# An Exposed Leucine and the Nanobody Around It

A leucine on a protein's surface is an opening for a binder: it is greasy, and it is better covered than left facing water. This target has one at the start of a helix, and much of the nanobody's starting interface gathers around it. The target is the toxin component of a toxin-antitoxin system, a MazF-family protein from Enterococcus; toxins of this family typically cut RNA. No laboratory measurements were used: the structures and the binding outcomes alike are computed, and whether any design really binds is unknown.

Target sequence: MDKPKEFPKQGDIITINFNPSAGREIQKRRPALVVSTDNYNLVTGLVAVCPITSTKKEHFIPLNENHQIKGYVNALQVKTLDYKARHWKKIEKATLSELGQVAQTINMIFSFDTLLGE
Starting nanobody: QVQLVESGGGLVQAGGSLRLSCAVSGRLLSDSLLGWFRQAPGKEREFVATIDYKKNDSLYADSVKGRFTISRDTAKNMVFLQMNSLKIEDTALYYCAVLQGFNLLGLMKAGFYDYWGQGTQVTVSS

Residues are numbered sequentially along each chain, so the leucine is the target's L96. In the starting design, binder residues L33 (CDR1) and L59 (CDR2) pack on it, and L59 also reaches G100. Binder D57 (CDR2) packs on T95 and L96, and its side chain hydrogen-bonds to the backbone of L96. From CDR3, F102 packs on Q10 and L99, while L104 packs on Q10, V35, L99 and A103 and hydrogen-bonds to Q10 through its own backbone. L107 packs on L99, M108 packs on G100 and Q104, and K109 forms a salt bridge with D113.

Each mutant below is built from the best design so far, and its substitutions are kept only if it is predicted to do better.

## CDR2 at L96, CDR3 at L99

What happens when the starting design, the best design so far, takes D57S in CDR2 and F102I in CDR3?

Prediction: this mutant is expected to be a far weaker binder, and neither substitution is kept. D57 held T95 and L96, and F102 covered Q10 and L99. The model finds no reliable placement for the mutant, so no new contacts can be read. Serine lacks aspartate's charge and isoleucine lacks an aromatic ring, which may matter, but the two effects cannot be separated.

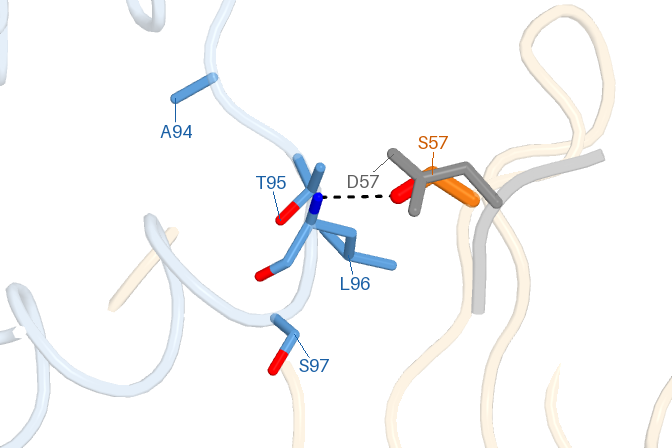
Close-up of D57S near target residues A94, T95, L96 and S97, with the old side chain gray, the new one orange and the target blue. Here and below, any dashes link polar atoms that lie close in one sampled model; some don't hold up in repeat predictions, and the text doesn't count them.

What if D57 becomes glycine while CDR3 changes twice, as D57G + L104M + L107D?

Prediction: a large loss of binding is predicted, and the best design so far stays as it was. Glycine has no side chain to replace D57's hold on L96. L107D puts a charge where a leucine had packed on the greasy L99, a likely mismatch. L104M is a milder swap at a residue that touches Q10, V35, L99 and A103. The binding arrangement is again unclear, so the blame cannot be divided.

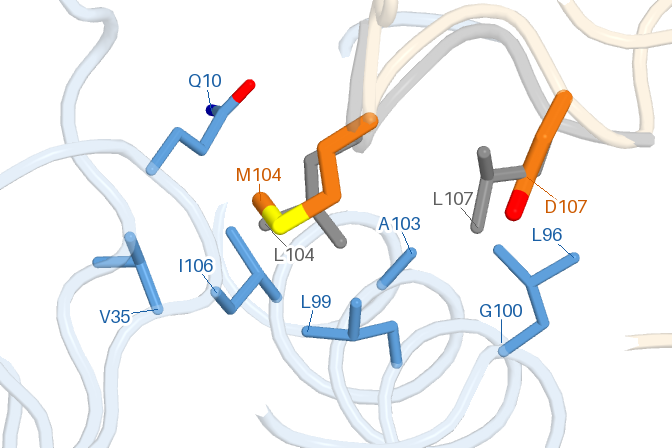
Close-up of L104M and L107D laid onto the earlier design's pose, near target residues Q10, V35, L96, L99, G100, A103 and I106.

How does the design respond to D52G + L59I in CDR2, joined by F102V in CDR3?

Prediction: the mutant is expected to bind far more weakly, so all three substitutions are dropped. D52 made only slight contact with L96, whereas L59 packed on L96 and G100, and F102 on Q10 and L99. Isoleucine and valine remain greasy but are shaped differently, so greasiness alone may not be enough here. With no dependable pose, that stays a guess.

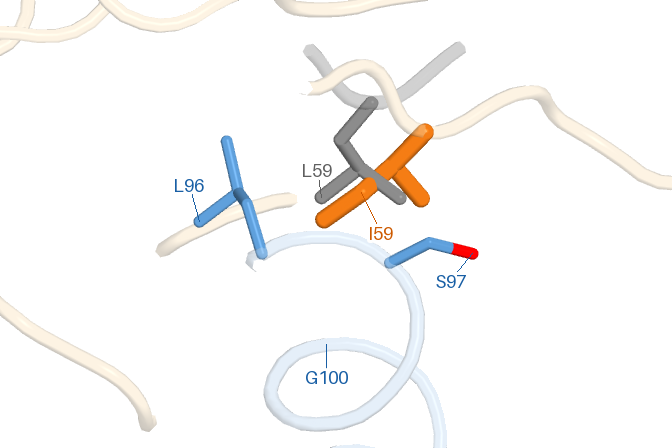
Close-up of L59I near target residues L96, S97 and G100.

## CDR3 from L99 to D113

Can S58F in CDR2 and L107M in CDR3 improve matters?

Prediction: yes, this mutant is expected to be a stronger binder, and both substitutions are carried forward. F58 makes the same slight contact with L96 and S97 that S58 did, and M107 still packs on L99. Elsewhere, F102 gains packing on L96 while L59 loses G100. The changed contacts are too few to explain the gain clearly, or to say which substitution earns it.

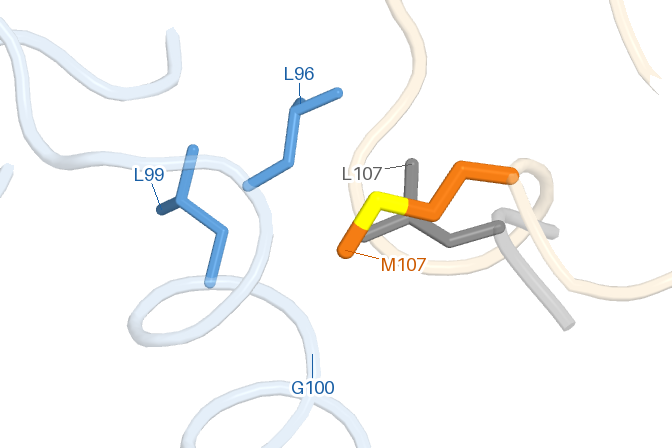
Close-up of L107M near target residues L96, L99 and G100.

What does the best design so far gain or lose with D52Y + F102S + K109R?

Prediction: a further gain in binding is predicted, and all three changes are kept. Y52 now packs on L96, where D52 hardly reached it. R109 keeps the salt bridge with D113 and adds one with E118. S102 gives up F102's packing on Q10, L96 and L99 for a light touch on T37.

The rest of CDR3 shifts too. N103 hydrogen-bonds to Q10 and packs on T37, and L105 packs on V35, while L104 loses its packing on Q10, V35 and L99. A plausible reason for the gain is that an aromatic ring suits L96 better than a charged aspartate does, though the three changes arrive together.

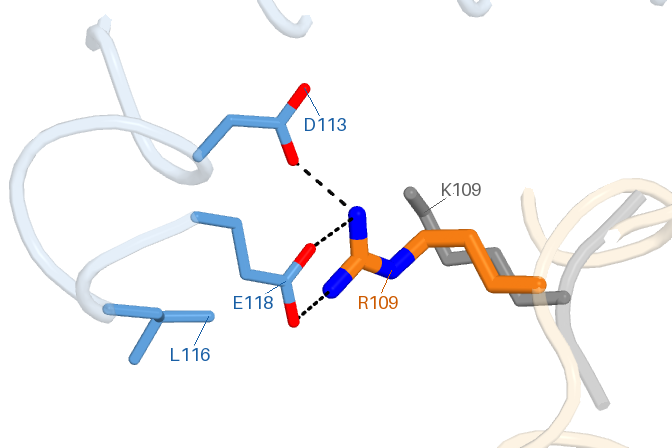
Close-up of K109R near target residues D113, L116 and E118.

## CDR2 and the Q10 edge

Would D57R, a reversal of charge, work alongside the small step S102T?

Prediction: the mutant is expected to be a far weaker binder, and the best design so far is unchanged. D57 had packed on T95 and L96 and hydrogen-bonded to the backbone of L96; S102 had only brushed T37. Arginine is longer and positively charged, and the target's K93 lies nearby, so repulsion may contribute. The model offers no trustworthy pose to confirm it.

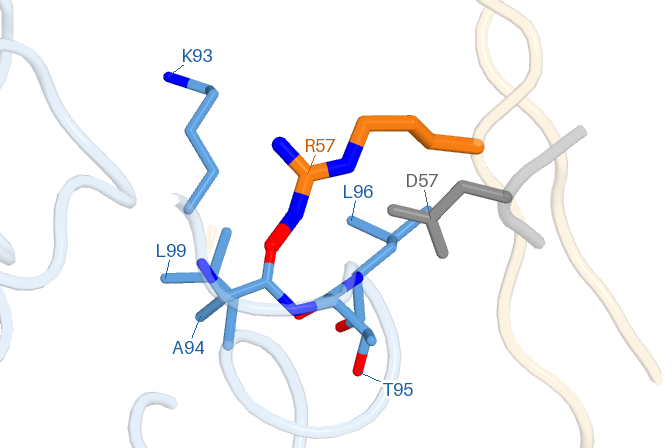
Close-up of D57R near target residues K93, A94, T95, L96 and L99.

Neither Y53 in CDR2 nor G101 in CDR3 has a steady contact with the target. What do Y53W + G101R do?

Prediction: binding is expected to stay about the same, so the substitutions are not adopted. W53 still finds no steady contact. R101 forms a salt bridge with the target's D38, but it also sits close to K9, which carries the same charge. That repulsion may offset the new attraction.

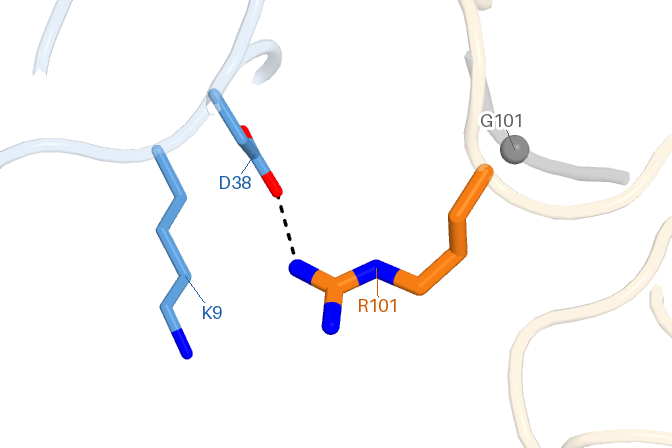
Close-up of G101R near target residues K9 and D38.

Now G101R returns in different company: L28N in CDR1 and K55E in CDR2. Does the setting matter?

Prediction: this mutant is expected to be a stronger binder than the best design so far, and it takes that place. N28, like L28, has no steady contact. E55 forms a salt bridge with the target's K93, where K55 had made no steady contact. R101 pairs with D38 again, and its side chain also hydrogen-bonds to the backbone of Q10. Opposite charges meeting at two places is a likely reason, though no single substitution is isolated.

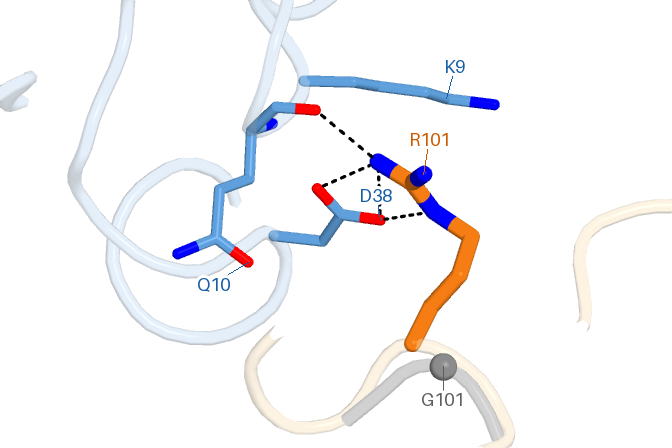
Close-up of G101R near target residues K9, Q10 and D38.

What if Y52 becomes leucine and R101 becomes threonine, as Y52L + R101T?

Prediction: a loss of binding is predicted, plain but not among the largest, and neither change is kept. L52 still packs on L96, as Y52 did. T101, however, has no steady contact, so the salt bridge with D38 and the hydrogen bond to the backbone of Q10 both vanish. Losing that charged contact is the clearer suspect, although losing the ring at 52 may also count.

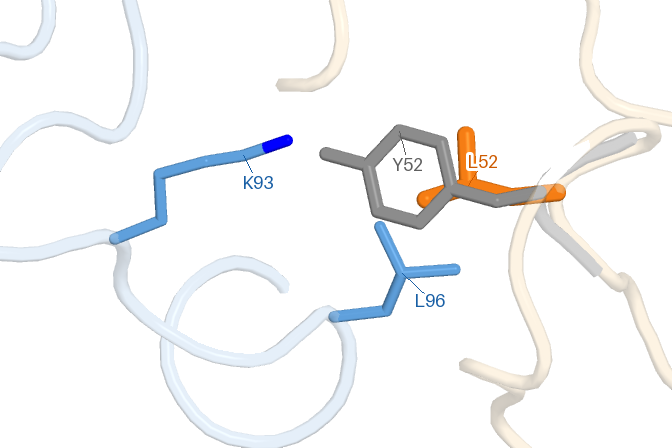
Close-up of Y52L near target residues K93 and L96.

## Both ends, from L96 to D113

How does the design fare with two tyrosines in CDR2 and a histidine in CDR3, D57Y + L59Y + R109H?

Prediction: it is expected to bind far more weakly, and the best design so far stands. D57 had held T95 and L96, L59 had packed on S97, and R109 had paired with D113 and E118. Tyrosine removes the charge at 57 and adds bulk at both CDR2 positions, while histidine is shorter than arginine and usually less charged. No clear pose remains to show which change hurts most.

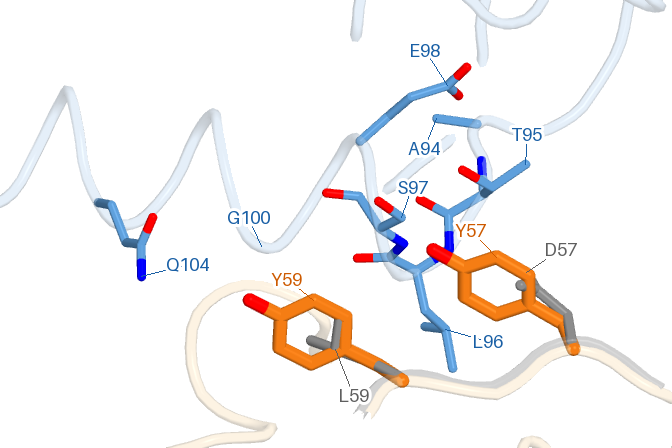
Close-up of D57Y and L59Y laid onto the earlier design's pose, near target residues A94, T95, L96, S97, E98, G100 and Q104.

What becomes of the design when two CDR3 arginines turn greasy, as R101L + R109L?

Prediction: a large loss is predicted, and both arginines stay. L101 has no steady contact, which ends the links to D38 and the backbone of Q10. L109 only grazes N107 and D113, and the salt bridges to D113 and E118 are gone. Binder F112 gains packing on L116, evidently not enough to compensate. Leucine cannot pair with acidic residues, which fits the result.

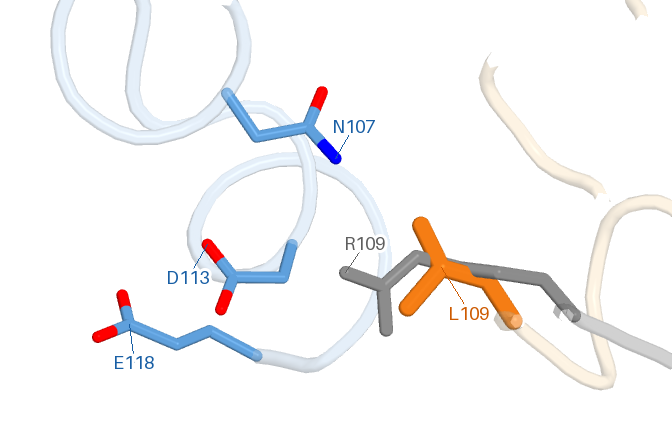
Close-up of R109L near target residues N107, D113 and E118.

## CDR2 and the CDR3 tip

Could the best design so far accept F58Y + L59R in CDR2 together with R101L in CDR3?

Prediction: the mutant is expected to be a much weaker binder, and nothing is carried forward. F58 had touched L96 and S97 lightly, L59 had packed on S97, and R101 had held D38 and the backbone of Q10. Leucine at 101 cannot form a salt bridge, a likely part of the loss. The pose is too uncertain to weigh the two CDR2 changes.

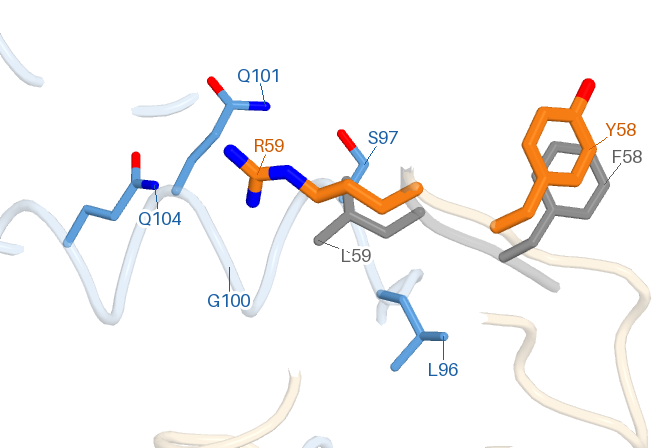
Close-up of L59R and F58Y near target residues L96, S97, G100, Q101 and Q104.

Three modest-looking changes come next, Y52F + N103Y + L104I. Do they pass?

Prediction: no, a large loss of binding is predicted, and the design keeps its original residues. Y52 had packed on L96, N103 had hydrogen-bonded to Q10 and packed on T37, and L104 had packed on Q10 with a backbone hydrogen bond to it. Tyrosine is much bulkier than asparagine, so crowding at 103 is possible. Without a dependable pose, the cause stays open.

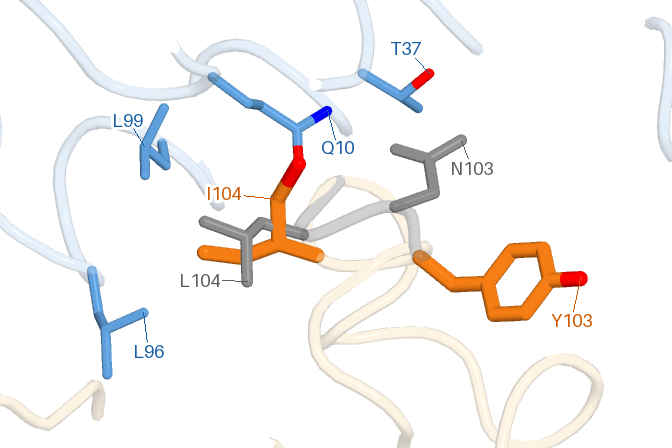
Close-up of L104I and N103Y near target residues Q10, T37, L96 and L99.

What follows when CDR3 becomes more polar, through R101N + L105N + M108T?

Prediction: the mutant is expected to be a far weaker binder, so the best design so far is retained. L105 had packed on A103, M108 on G100 and Q104, and R101 had bridged to D38. Asparagine and threonine offer less greasy surface than leucine and methionine, and N101 has no charge to offer D38. Any of these may contribute, but the model shows no settled arrangement.

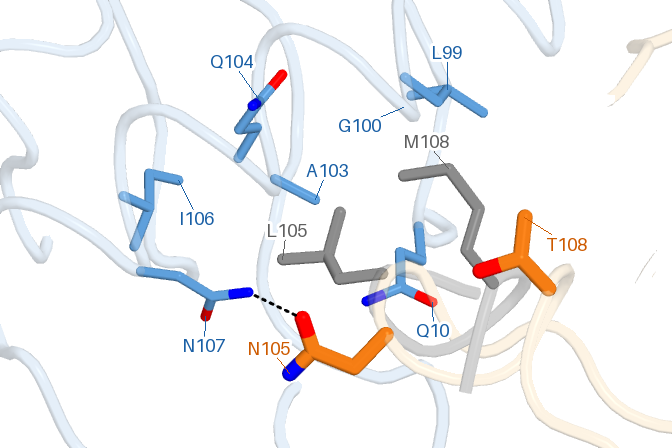
Close-up of L105N and M108T near target residues Q10, L99, G100, A103, Q104, I106 and N107.

Is a gentler set, D57Q + L59A + R101K, easier to absorb?

Prediction: binding is expected to fall by a large margin, and none of the three is kept. Q57 preserves every listed contact of D57: packing on T95 and L96, and the hydrogen bond to the backbone of L96. A59 only skims L96 and S97, and K101 has no steady contact despite its positive charge. L104 gains L99 and M107 gains G100. The likelier weak points are the smaller side chain at 59 and the lost arginine contacts at 101.

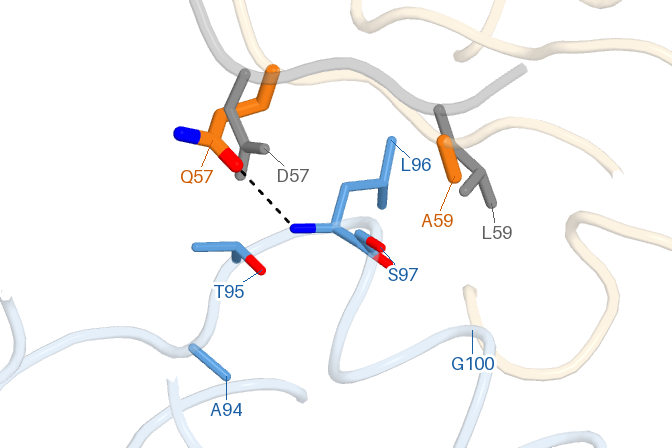
Close-up of D57Q and L59A near target residues A94, T95, L96, S97 and G100.

What if position 52 returns to aspartate, with F58T beside it and R101E in CDR3?

Prediction: this mutant is expected to bind far more weakly, and the best design so far holds its place. D52 and T58 make only slight contact with L96, and E101 has no steady contact. Glutamate carries the same negative charge as D38, so an attraction becomes a likely repulsion. The lost packing by Y52 may add to the damage.

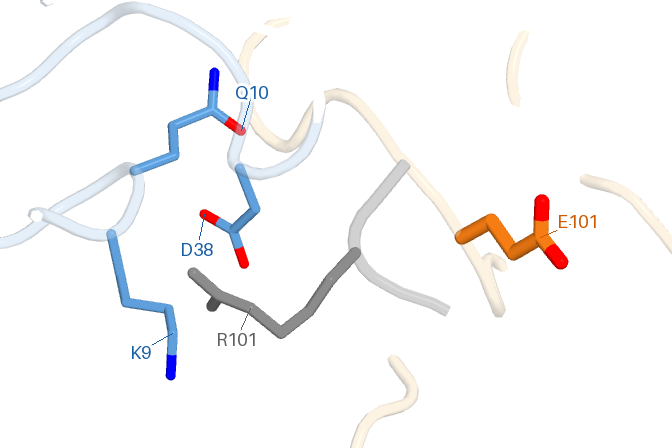
Close-up of R101E near target residues K9, Q10 and D38.

## CDR3 along the helix, CDR1 at L96

How much depends on the CDR3 side chains changed by R101A + L104T + M107I?

Prediction: a great deal, it seems, since a large loss is predicted and all three are rejected. R101 had held D38 and the backbone of Q10, L104 had packed on Q10, and M107 had packed on L96 and L99. Alanine removes the charge that met D38, a probable contributor. The pose is unreliable, so the roles of L104T and M107I remain unknown.

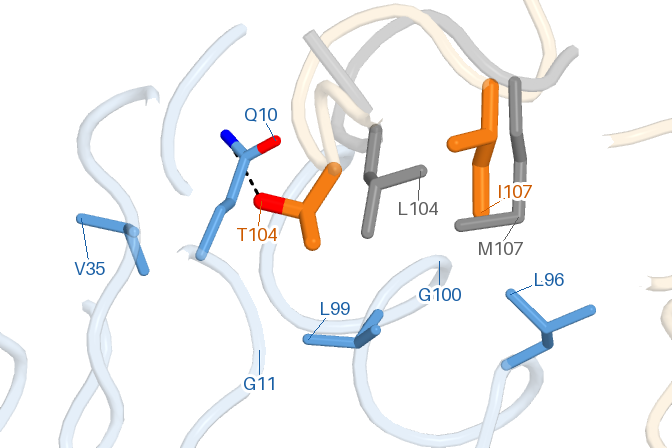
Close-up of L104T and M107I near target residues Q10, G11, V35, L96, L99 and G100.

What does the design do with a trimmed CDR1 residue and a new charge in CDR2, L33V + Y52R?

Prediction: it is expected to be a far weaker binder, and both substitutions are set aside. V33 loses the steady contact that L33 had with L96. R52 still packs on L96 and even hydrogen-bonds to the backbone of A94. But R101 loses both D38 and the backbone of Q10, and N103 loses its hydrogen bond to Q10. S102 takes up contact with D38, and L104 packs on L99. The valine's smaller size may explain the gap at L96; the contacts do not show why CDR3 shifts.

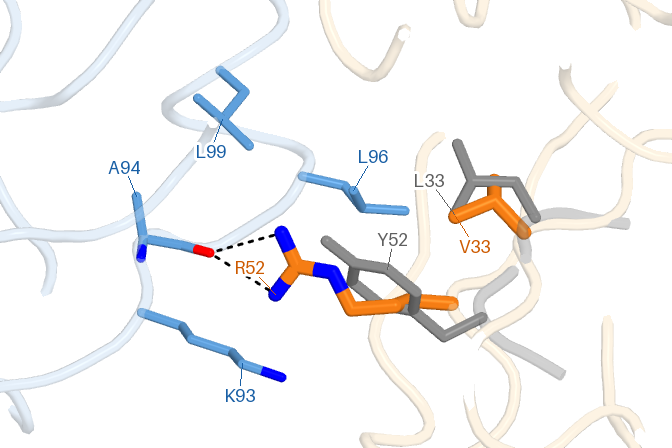
Close-up of Y52R and L33V near target residues K93, A94, L96 and L99.

## The complete interface

The overall best is the mutant that brought in L28N + K55E + G101R, on top of S58F + L107M and D52Y + F102S + K109R. It is predicted to be a far stronger binder than the starting design.

Final nanobody: QVQLVESGGGLVQAGGSLRLSCAVSGRNLSDSLLGWFRQAPGKEREFVATIYYKENDFLYADSVKGRFTISRDTAKNMVFLQMNSLKIEDTALYYCAVLQRSNLLGMMRAGFYDYWGQGTQVTVSS

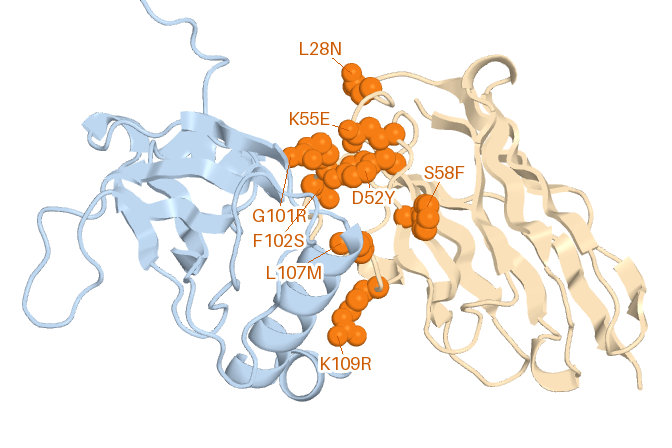
The whole final complex, with the target pale blue, the binder pale orange and the side chains that differ from the start shown as orange spheres.

## What this target wants from a binder

The predictions favor a greasy center with charged contacts around it. At L96, they favor leucine at binder position 33, tyrosine at 52 and methionine at 107, which also covers L99. At 52, leucine, phenylalanine, aspartate and arginine all appear in mutants predicted to be weaker, so neither packing on L96 nor an aromatic ring is sufficient by itself.

Beside L96, aspartate at 57 and leucine at 59 are the safer choices. Every mutant that changes either is predicted to be far weaker, though always with other changes present. Glutamine at 57 even keeps the contacts, so the need for aspartate itself is unproven.

Around the rim, the predictions favor charges that answer the target's own: glutamate at 55 for K93, arginine at 101 for D38, and arginine at 109 for D113 and E118. Arginine at 101 helps only in the right company, yet each replacement for it comes with a predicted loss, and lysine does not recover its contacts.

Along the rest of CDR3, the best design uses serine at 102, asparagine at 103, leucine at 104 and 105, and methionine at 108. What to avoid follows from this: acidic residues facing D38, greasy ones facing D113 and E118, and shrinking the side chains that cover L96. Since every mutant combines several substitutions, these are leanings to test one at a time, not settled rules.